# An antibody Fv against a cyanobacterial phosphatase fusion protein

The binder covers a mostly helical surface, bordered by a short strand and a loop, on the DSP-PTPase phosphatase fused to NAD+ kinase domain-containing protein from Cyanobacteriota. The target sequence may represent only one domain of this protein.

Target: MGDRVEEIANFLRISDRIGTAGQPNAFQFAAIRAAGYQTVINLALSSSDHALLNEAAVAQSARLEYFHIPVVWDKPTLMDFEFFCQIMKRRPDRKLFIHCAANKRVSVFVYLWRRIHQQESDETAKQDLQRIWQPNEIWTAFIQQVLDRYLPIPEVPEVPVSDPSTTQNGAKIQDRP

Starting design: VH: QVQLQESGPGLVKPSETLSLTCTVSGFDISGYHWHWVRQAPGKGLEWLGVIDSSGNALYNTPFTSRLTISVDTSKNQFSLKLSSVTAADTAVYYCARIRNGAFDHWGQGTLVTVSS VL: EIVLTQSPDFQSVTPKEKVTITCRASQSISSFLHWYQQKPDQSPKLLIKHASTLESGIPSRFSGSGSGTDFTLTINSLEAEDAATYYCQQSRSNKYTFGQGTKLEIK

Predicted starting complex, target first:
């Protein structure tokens, strides 16, 4: 097993402050610390494949601050994302290592963080997400649910139905104030 | 069938700590979010806070210094402690589950009276 | 903090009539507004979620409408068992708030 974080399953460096990955083995936590990461956030369930027995203790032994948000693979929730954002906002100066089983849940959460709290465009933020996977139907719906909550399309004002006396031959785009 | 049931002392002295437990039956609490809501007699509903199965919590702003929510997954329970209580903390306390922003399951509620 | 203001505070109503209760938010909450019924000495019961979606098992005489800041709960043929207090609740913020309640009594 190498001493480099890049050898952790599905590792992806998002920025100077944020690294993401799948499940590290216990001995790779020393490599995470050696790479300068200070905080680990785990989004996997304790029952996930390759999950460590008592990962919190392993992280503490490597002198890493540790947070666990158990995101159910097929039932991600807005509150899961709220807890993630709470940690991210309270650690603005920390180098963060964020993992789940295969980086898929994490890639979505980091995409949403970048879209909502770093105000990045979809085109910019989705590039790293797409390096990990194309989200399935459940995760695509979750992305939209979170975006609708935090970046809602402005409410469309009521537009009166036009009389047919207009000279336009096609549908009008509905207007709002 | 998911059921939530509050338990704890119904009478608490001023300045002491109010302590309640919610027992969840028919469902594992892991991976879900569990809430406390209260209702003073004759008054409306007030959201207190939320916890997940790993102990991550968020509290309503007036309670951040006095409220602690905790979880014990081995007992399928989550708990509330509210310190330094006054008569204003007299209420029926509900535990509840949220789904997509709406509270779809509620416990029966338990009245806690703060009195000398 | 997002404040929800209901109207009216209470209303005396006749069975079979249409009843309308409003909820106004202090800022836009899109459609993240939910309605509850609470009978005396009972827990709240979810009626309507996301402004207009009827919860499973709730009678079709209940309906909800609105978006943004102005929302309405409608009971389209009041039954005697609908005498209760009704609350709106927003989930736009991660710190949830409830309206002050609207009490319906039967004449």
């Amino acid at each position: 097993m190498g001493d480099r974080v890049e050898e952790i399953a599905n590792f992806l460096r998002i920025s100077d402050r944020i690294g993401t990955a799948g499940q590290p083995n216990a001995f790779q936590f020393a490599a995470i610390r050696a790479a300068g990461y200070q905080t680990v956030i785990n989004l996997a369930l304790s029952s996930s494949d390759h999950a460590l027995l008592n990962e919190a203790a392993v992280a503490q032994s490597a002198r890493l601050e540790y947070f666990h948000i158990p995101v159910v693979w097929d039932k991600p929730t807005l509150m899961d994302f709220e807890f993630f954002c709470q940690i991210m906002k309270r650690r603005p100066d920390r180098k963060l290592f964020i993992h789940c089983a295969a980086n898929k849940r994490v890639s979505v959460f980091v995409y949403l963080w970048r879209r909502i709290h770093q105000q990045e465009s979809d085109e910019t933020a989705k590039q790293d997400l797409q390096r990990i996977w194309q989200p399935n139907e459940i995760w695509t719906a979750f992305i939209q649910q979170v975006l609708d909550r935090y970046l809602p399309i402005p409410e469309v004002p009521e537009v009166p139905v036009s009389d047919p006396s207009t000279t336009q031959n096609g549908a009008k785009i509905q207007d709002r104030p | 069938q998911v059921q939530l049931q509050e338990s704890g002392p119904g009478l608490v002295k001023p300045s002491e700590t109010l302590s309640l437990t919610c027992t969840v039956s028919g469902f594992d609490i892991s991976g879900y979010h569990w809430h406390w809501v209260r209702q003073a007699p004759g008054k409306g509903l007030e959201w207190l806070g939320v916890i997940d199965s790993s102990g991550n919590a968020l509290y309503n702003t007036p309670f951040t210094s006095r409220l602690t929510i905790s979880v014990d997954t081995s007992k399928n329970q989550f708990s509330l402690k509210l310190s330094s209580v006054t008569a204003a903390d007299t209420a029926v306390y509900y535990c509840a589950r949220i789904r997509n922003g709406a509270f779809d399951h509620w416990g029966q509620g338990t009245l806690v009276t703060v009195s000398s | 903090e997002i404040v929800l203001t209901q109207s009216p505070d209470f209303q005396s109503v006749t069975p079979k009539e249409k009843v309308t209760i409003t909820c106004r938010a202090s800022q836009s909450i899109s459609s993240f507004l939910h309605w509850y019924q609470q009978k005396p000495d009972q827990s709240p019961k979810l009626l309507i979620k996301h402004a207009s979606t009827l919860e499973s098992g709730i009678p079709s005489r209940f309906s909800g409408s609105g978006s943004g800041t102005d929302f309405t709960l409608t009971i389209n043929s009041l039954e005697a068992e609908d005498a209760a207090t009704y609350y709106c609740q927003q989930s736009r913020s991660n710190k949830y708030t409830f309206g002050q309640g609207t009490k319906l009594e039967i004449k």

All structures and binding outcomes here are computational estimates, and none has been measured. Binder residues are marked HC (heavy chain) or LC (light chain) and numbered sequentially along each chain. Residues without a chain label belong to the target. Each round applies substitutions to the running best, initially the starting design, and is judged against it.

## The strand edge and the light-chain loops

Round 1 combines HC H35Y and HC S54L. HC His35 has no stable target contact, while HC Ser54 hydrogen-bonds to His68 and rests against both His68 and Pro70. Predicted binding worsens sharply, and the starting design is kept. The variant cannot be placed reliably on the target. Leucine lacks serine's hydroxyl and may crowd the strand, although the tyrosine could also disturb the antibody's own packing.

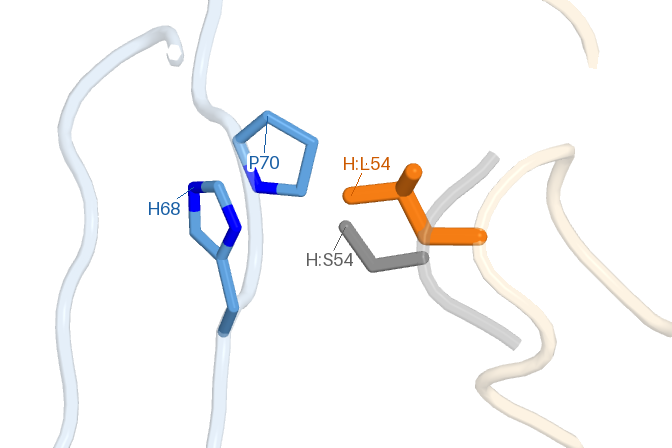
HC S54L beside His68 and Pro70, with the old side chain in gray, the new one in orange and target residues in blue. These views use one predicted model apiece and draw its polar contacts as dashes; the text counts only contacts that most of the models share.

Round 2 introduces HC L58D, LC S91G and LC N94D. HC Leu58 grazes Phe83 and Gln86, the LC Ser91 backbone hydrogen-bonds to Arg149, and LC Asn94 lies against Glu82 and hydrogen-bonds to it. The computed outcome is a large loss of engagement. No dependable pose emerges. Two new carboxylates near Glu82 could be repelled, and glycine may loosen its loop, but these effects cannot be separated.

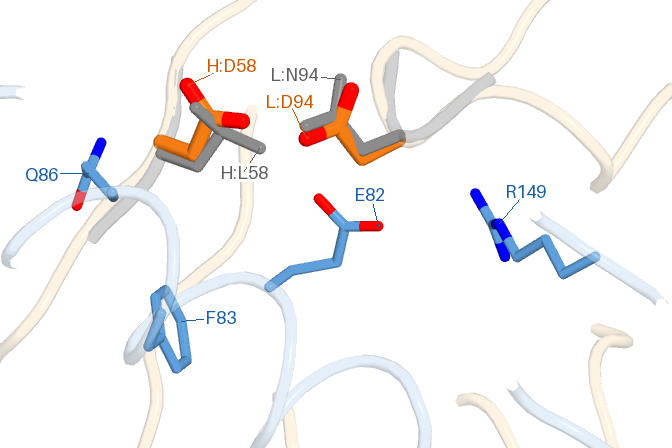
LC N94D and HC L58D, laid onto the earlier pose, with Glu82, Phe83, Gln86 and Arg149.

Round 3 pairs LC F32R with LC R92E. LC Phe32 packs against Arg149, and LC Arg92 hydrogen-bonds to that residue's backbone. The predicted effect on binding is unfavorable, so the starting design stands. The variant's placement is uncertain. Plausibly, the new arginine repels Arg149, while glutamate cannot donate a hydrogen bond as the old side chain could.

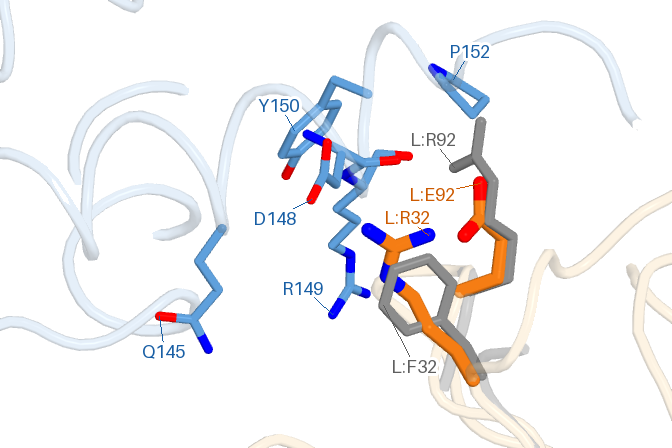
LC R92E and LC F32R, laid onto the earlier pose, near Gln145, Asp148, Arg149 and Tyr150.

## The heavy-chain loops over the central helix and strand

Round 4 makes HC A57T and LC K95L. HC Ala57 only brushes Phe83 and Gln86, and LC Lys95 has no persistent contact. Predicted affinity rises markedly, and the variant becomes the running best. The pose shifts so that HC Leu58 settles against Met79 and HC His33 leaves Phe83. Neither new side chain gains a contact, so local interactions do not explain the result. One or both substitutions may act by reseating the loops.

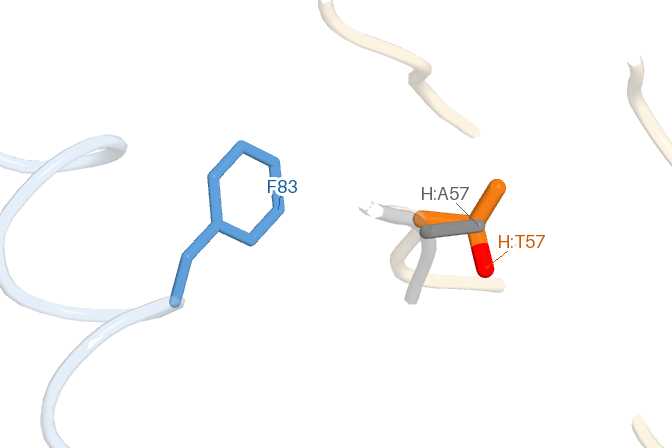
HC A57T shown with Phe83.

Round 5 tests HC N56S alone. The asparagine hydrogen-bonds to the His68 backbone and packs against Phe83. With serine, the binder is predicted to hold the target far less tightly, and the substitution is dropped. There is no reliable pose to inspect, but serine is probably too short to link strand and helix as asparagine does.

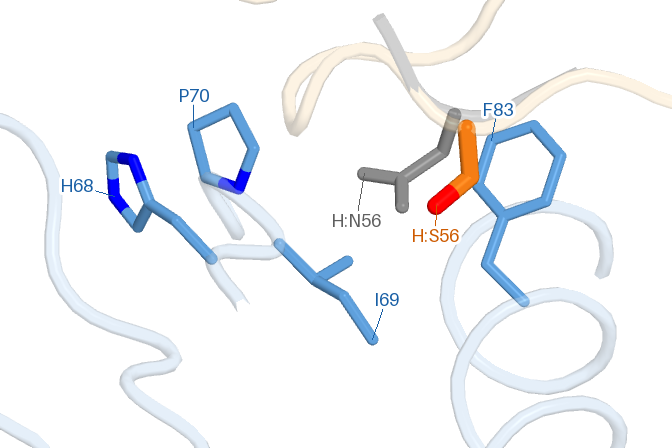
HC N56S, laid onto the earlier pose, with His68, Ile69, Pro70 and Phe83.

Round 6 makes HC H33L, replacing a histidine that lies against Thr77 and Met79 and hydrogen-bonds to Asp80. The modelled interaction loses much of its strength against the running best. No convincing arrangement of the complex is found. Leucine offers hydrophobic bulk but would leave the Asp80 carboxylate without this hydrogen-bond partner, a likely source of the penalty.

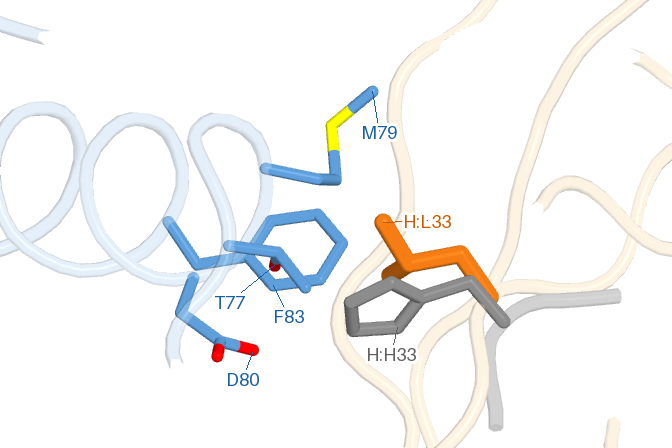
HC H33L, laid onto the earlier pose, with Thr77, Met79, Asp80 and Phe83.

Round 7 combines HC S54Q and HC T57W. The serine engages His68 and Pro70, whereas the threonine only skims Phe83 and Gln86. The computed verdict is much weaker binding, leaving the running best unchanged. The pose is unresolved. As in round 1, a larger residue at HC position 54 may not fit beside the strand, though the bulky tryptophan could equally be responsible.

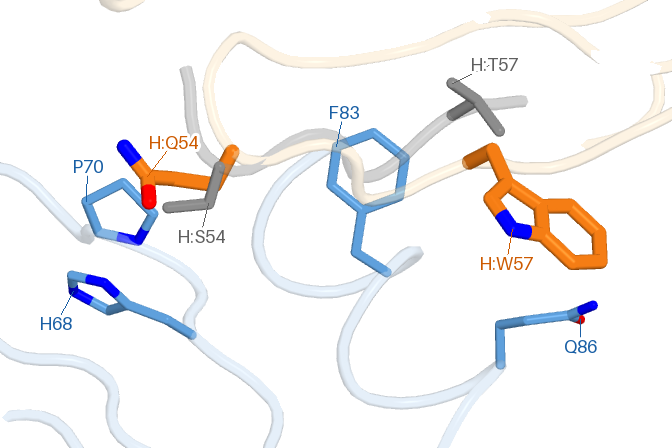
HC S54Q and HC T57W with His68, Pro70, Phe83 and Gln86.

## The charged rim and the Met79 patch

Round 8 introduces LC F32E. In the running best, this phenylalanine makes only glancing contact with Gln145. The predicted outcome is an improvement, and the substitution is carried forward. The pose shifts, yet the glutamate forms no stable contact that would explain the gain. A longer-range attraction to Arg149 is possible, and would agree with the loss predicted when arginine occupies this position in round 3.

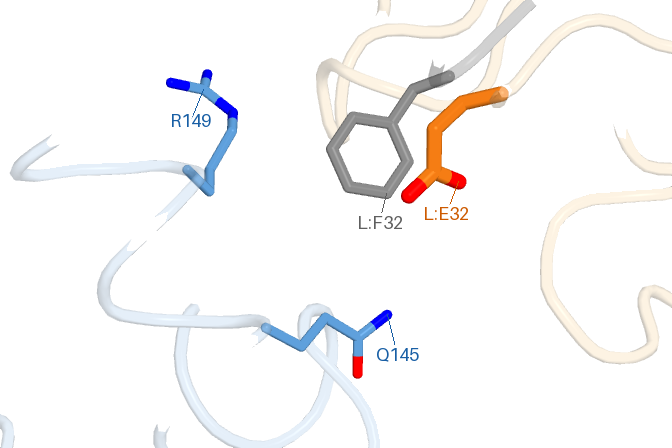
LC F32E with Gln145 and Arg149.

Round 9 pairs HC G31I with HC H33Q. The glycine lightly touches Val72, and the histidine contacts Thr77, Met79 and Asp80. The predicted effect on binding is neutral, and neither substitution is kept. Isoleucine still only grazes Val72, while glutamine preserves the Met79 packing and the Asp80 hydrogen bond. Elsewhere, Arg149 gains a salt bridge with LC Glu32 and a hydrogen bond with the LC Ser91 backbone, but comes near the like charge of LC Arg92, and LC Asn94 loses its packing against Leu78. Set beside round 6, this suggests that hydrogen bonding matters more at HC position 33 than the ring itself.

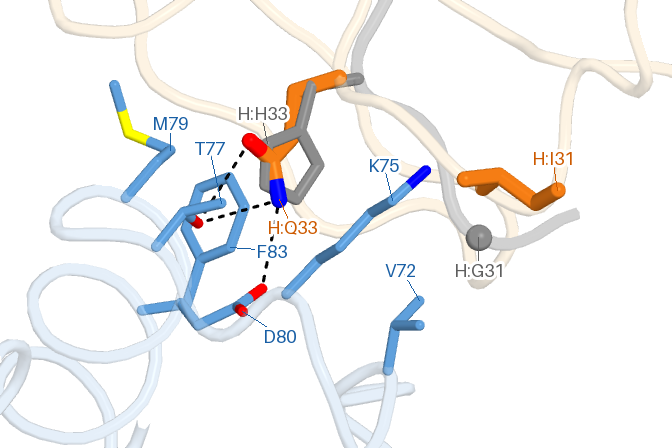
HC H33Q and HC G31I with Val72, Thr77, Met79 and Asp80.

Round 10 makes HC D28S, HC L58F and HC N100D. HC Leu58 rests against Met79, while the other two residues have no consistent contact at this stage. Predicted affinity goes up, and all three substitutions enter the running best. HC Phe58 covers both Met79 and Glu82, HC Asp100 forms a salt bridge with Lys75, and HC Ser28 has no steady partner. HC His33 loses its contact with Thr77, and LC Arg92 its backbone hydrogen bond to Arg149. Broader packing and the new charge pair plausibly outweigh these losses, though no substitution can be credited individually.

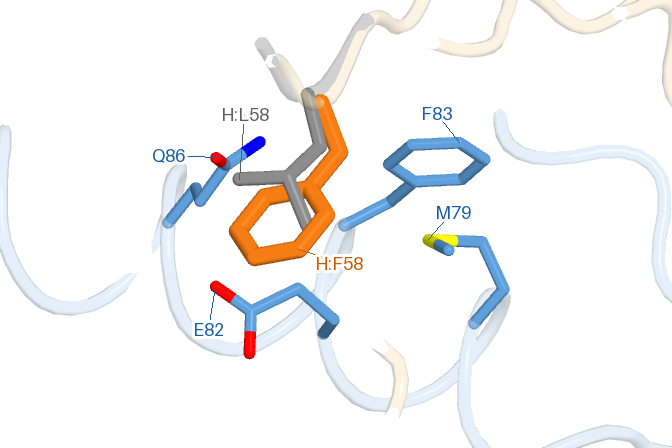
HC L58F with Met79, Glu82, Phe83 and Gln86.

Round 11 combines HC T57A, HC F58A and HC R99Y. The HC Thr57 backbone now hydrogen-bonds to Gln86, HC Phe58 lies over Met79 and Glu82, and HC Arg99 has no lasting contact. The variant is expected to bind far less tightly and is set aside. It has no well-defined pose. Removing the ring from Met79 is a reasonable explanation, but the other substitutions may contribute.

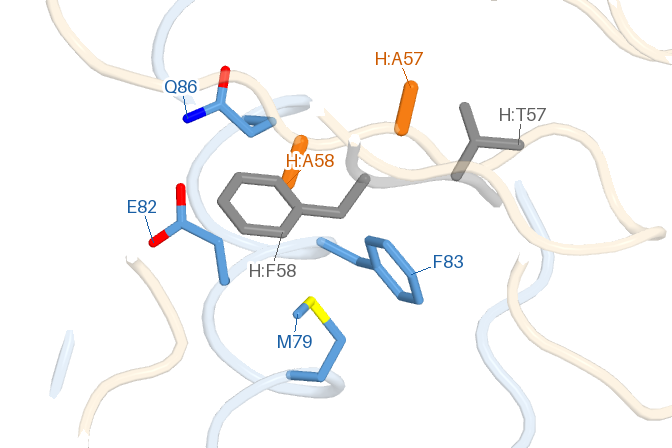
HC F58A and HC T57A with Met79, Glu82, Phe83 and Gln86.

Round 12 joins HC N56S and HC F58A, replacing the asparagine that touches His68 and Phe83 and the ring over Met79 and Glu82. The modelled interaction is much weaker than that of the running best. The binder adopts a different pose, in which HC Ser56 hydrogen-bonds to the target's Asn54 and HC Ala58 brushes its Leu53. Shortening both side chains probably leaves too little to hold the original arrangement.

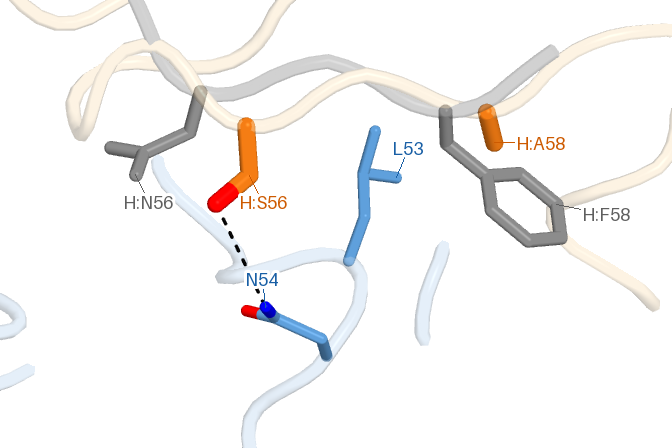
HC N56S and HC F58A, with the old binder laid onto the new pose, near the target's Leu53 and Asn54.

## The light chain beside Arg149

Round 13 tests LC S93W, at a serine that hydrogen-bonds to Arg149. Predicted binding worsens, and serine is retained. Tryptophan packs against Arg149 in place of the hydrogen bond, and neighbouring LC Asn94 loses its bond to the Leu78 backbone. The added surface apparently does not repay these polar losses.

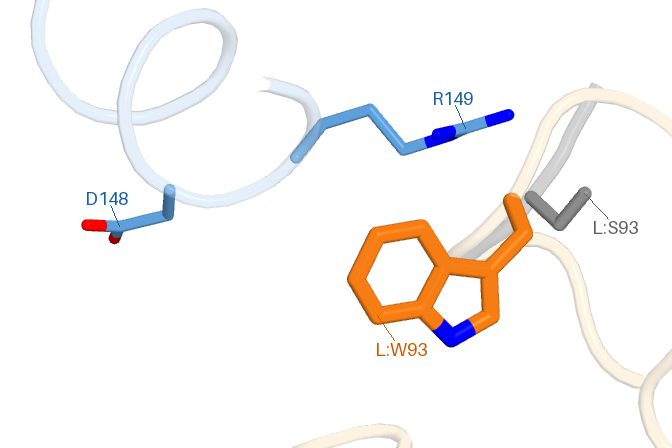
LC S93W with Asp148 and Arg149.

Round 14 pairs HC S30A with LC R92H. The serine has no stable contact, and the arginine only skirts Leu78, Asp148 and Arg149. The computed outcome is essentially no change, so the running best stands. Alanine remains uninvolved, while histidine packs against Arg149 and hydrogen-bonds to it through its own backbone. The contacts do not explain why these additions bring no net benefit.

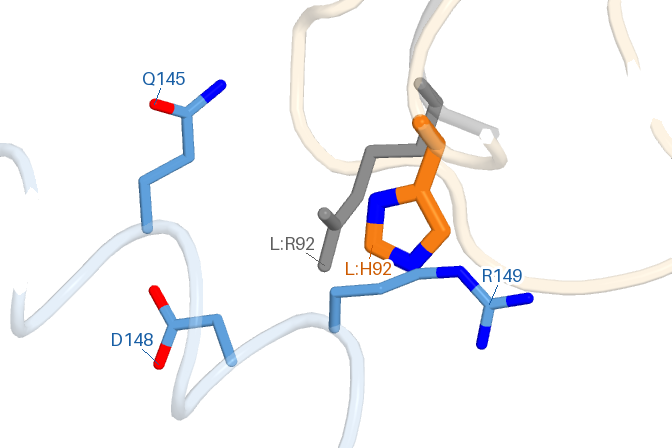
LC R92H with Gln145, Asp148 and Arg149.

## The interface as a whole

The best design overall comes from round 10 and is predicted to bind far better than the start. It carries HC D28S, A57T, L58F and N100D, together with LC F32E and K95L.

Final design: VH: QVQLQESGPGLVKPSETLSLTCTVSGFSISGYHWHWVRQAPGKGLEWLGVIDSSGNTFYNTPFTSRLTISVDTSKNQFSLKLSSVTAADTAVYYCARIRDGAFDHWGQGTLVTVSS VL: EIVLTQSPDFQSVTPKEKVTITCRASQSISSELHWYQQKPDQSPKLLIKHASTLESGIPSRFSGSGSGTDFTLTINSLEAEDAATYYCQQSRSNLYTFGQGTKLEIK

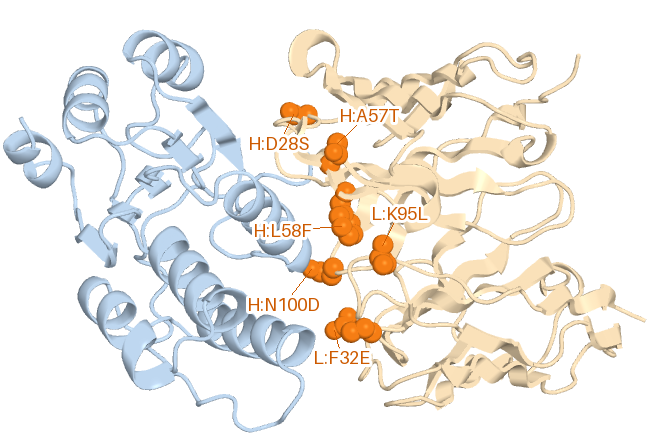
The final complex, with the target in pale blue, the binder in pale orange and side chains that differ from the start as orange spheres.

The predictions favor a binder that surrounds Met79, here with HC His33, Val50 and Phe58 and LC Asn94 and Tyr96. HC position 58 appears to suit a large hydrophobic side chain, and HC position 33 a hydrogen-bond donor for Asp80, such as histidine or glutamine. Along the strand, compact polar HC Ser54 and Asn56 bond to His68, while HC Asp52 packs against Pro70 and Phe83. At the rim, the favored design places HC Asp100 against Lys75 and LC Ser93 against Arg149. It also retains LC Glu32 and the pair HC Thr57 and LC Leu95, whose benefits may be indirect.

The clearest things to avoid are serine at HC position 56, leucine at HC position 33 and tryptophan at LC position 93. Less certainly, because these substitutions come in combinations, the predictions disfavor bulk at HC position 54, small or acidic residues at HC position 58, and like charges near Glu82 or Arg149.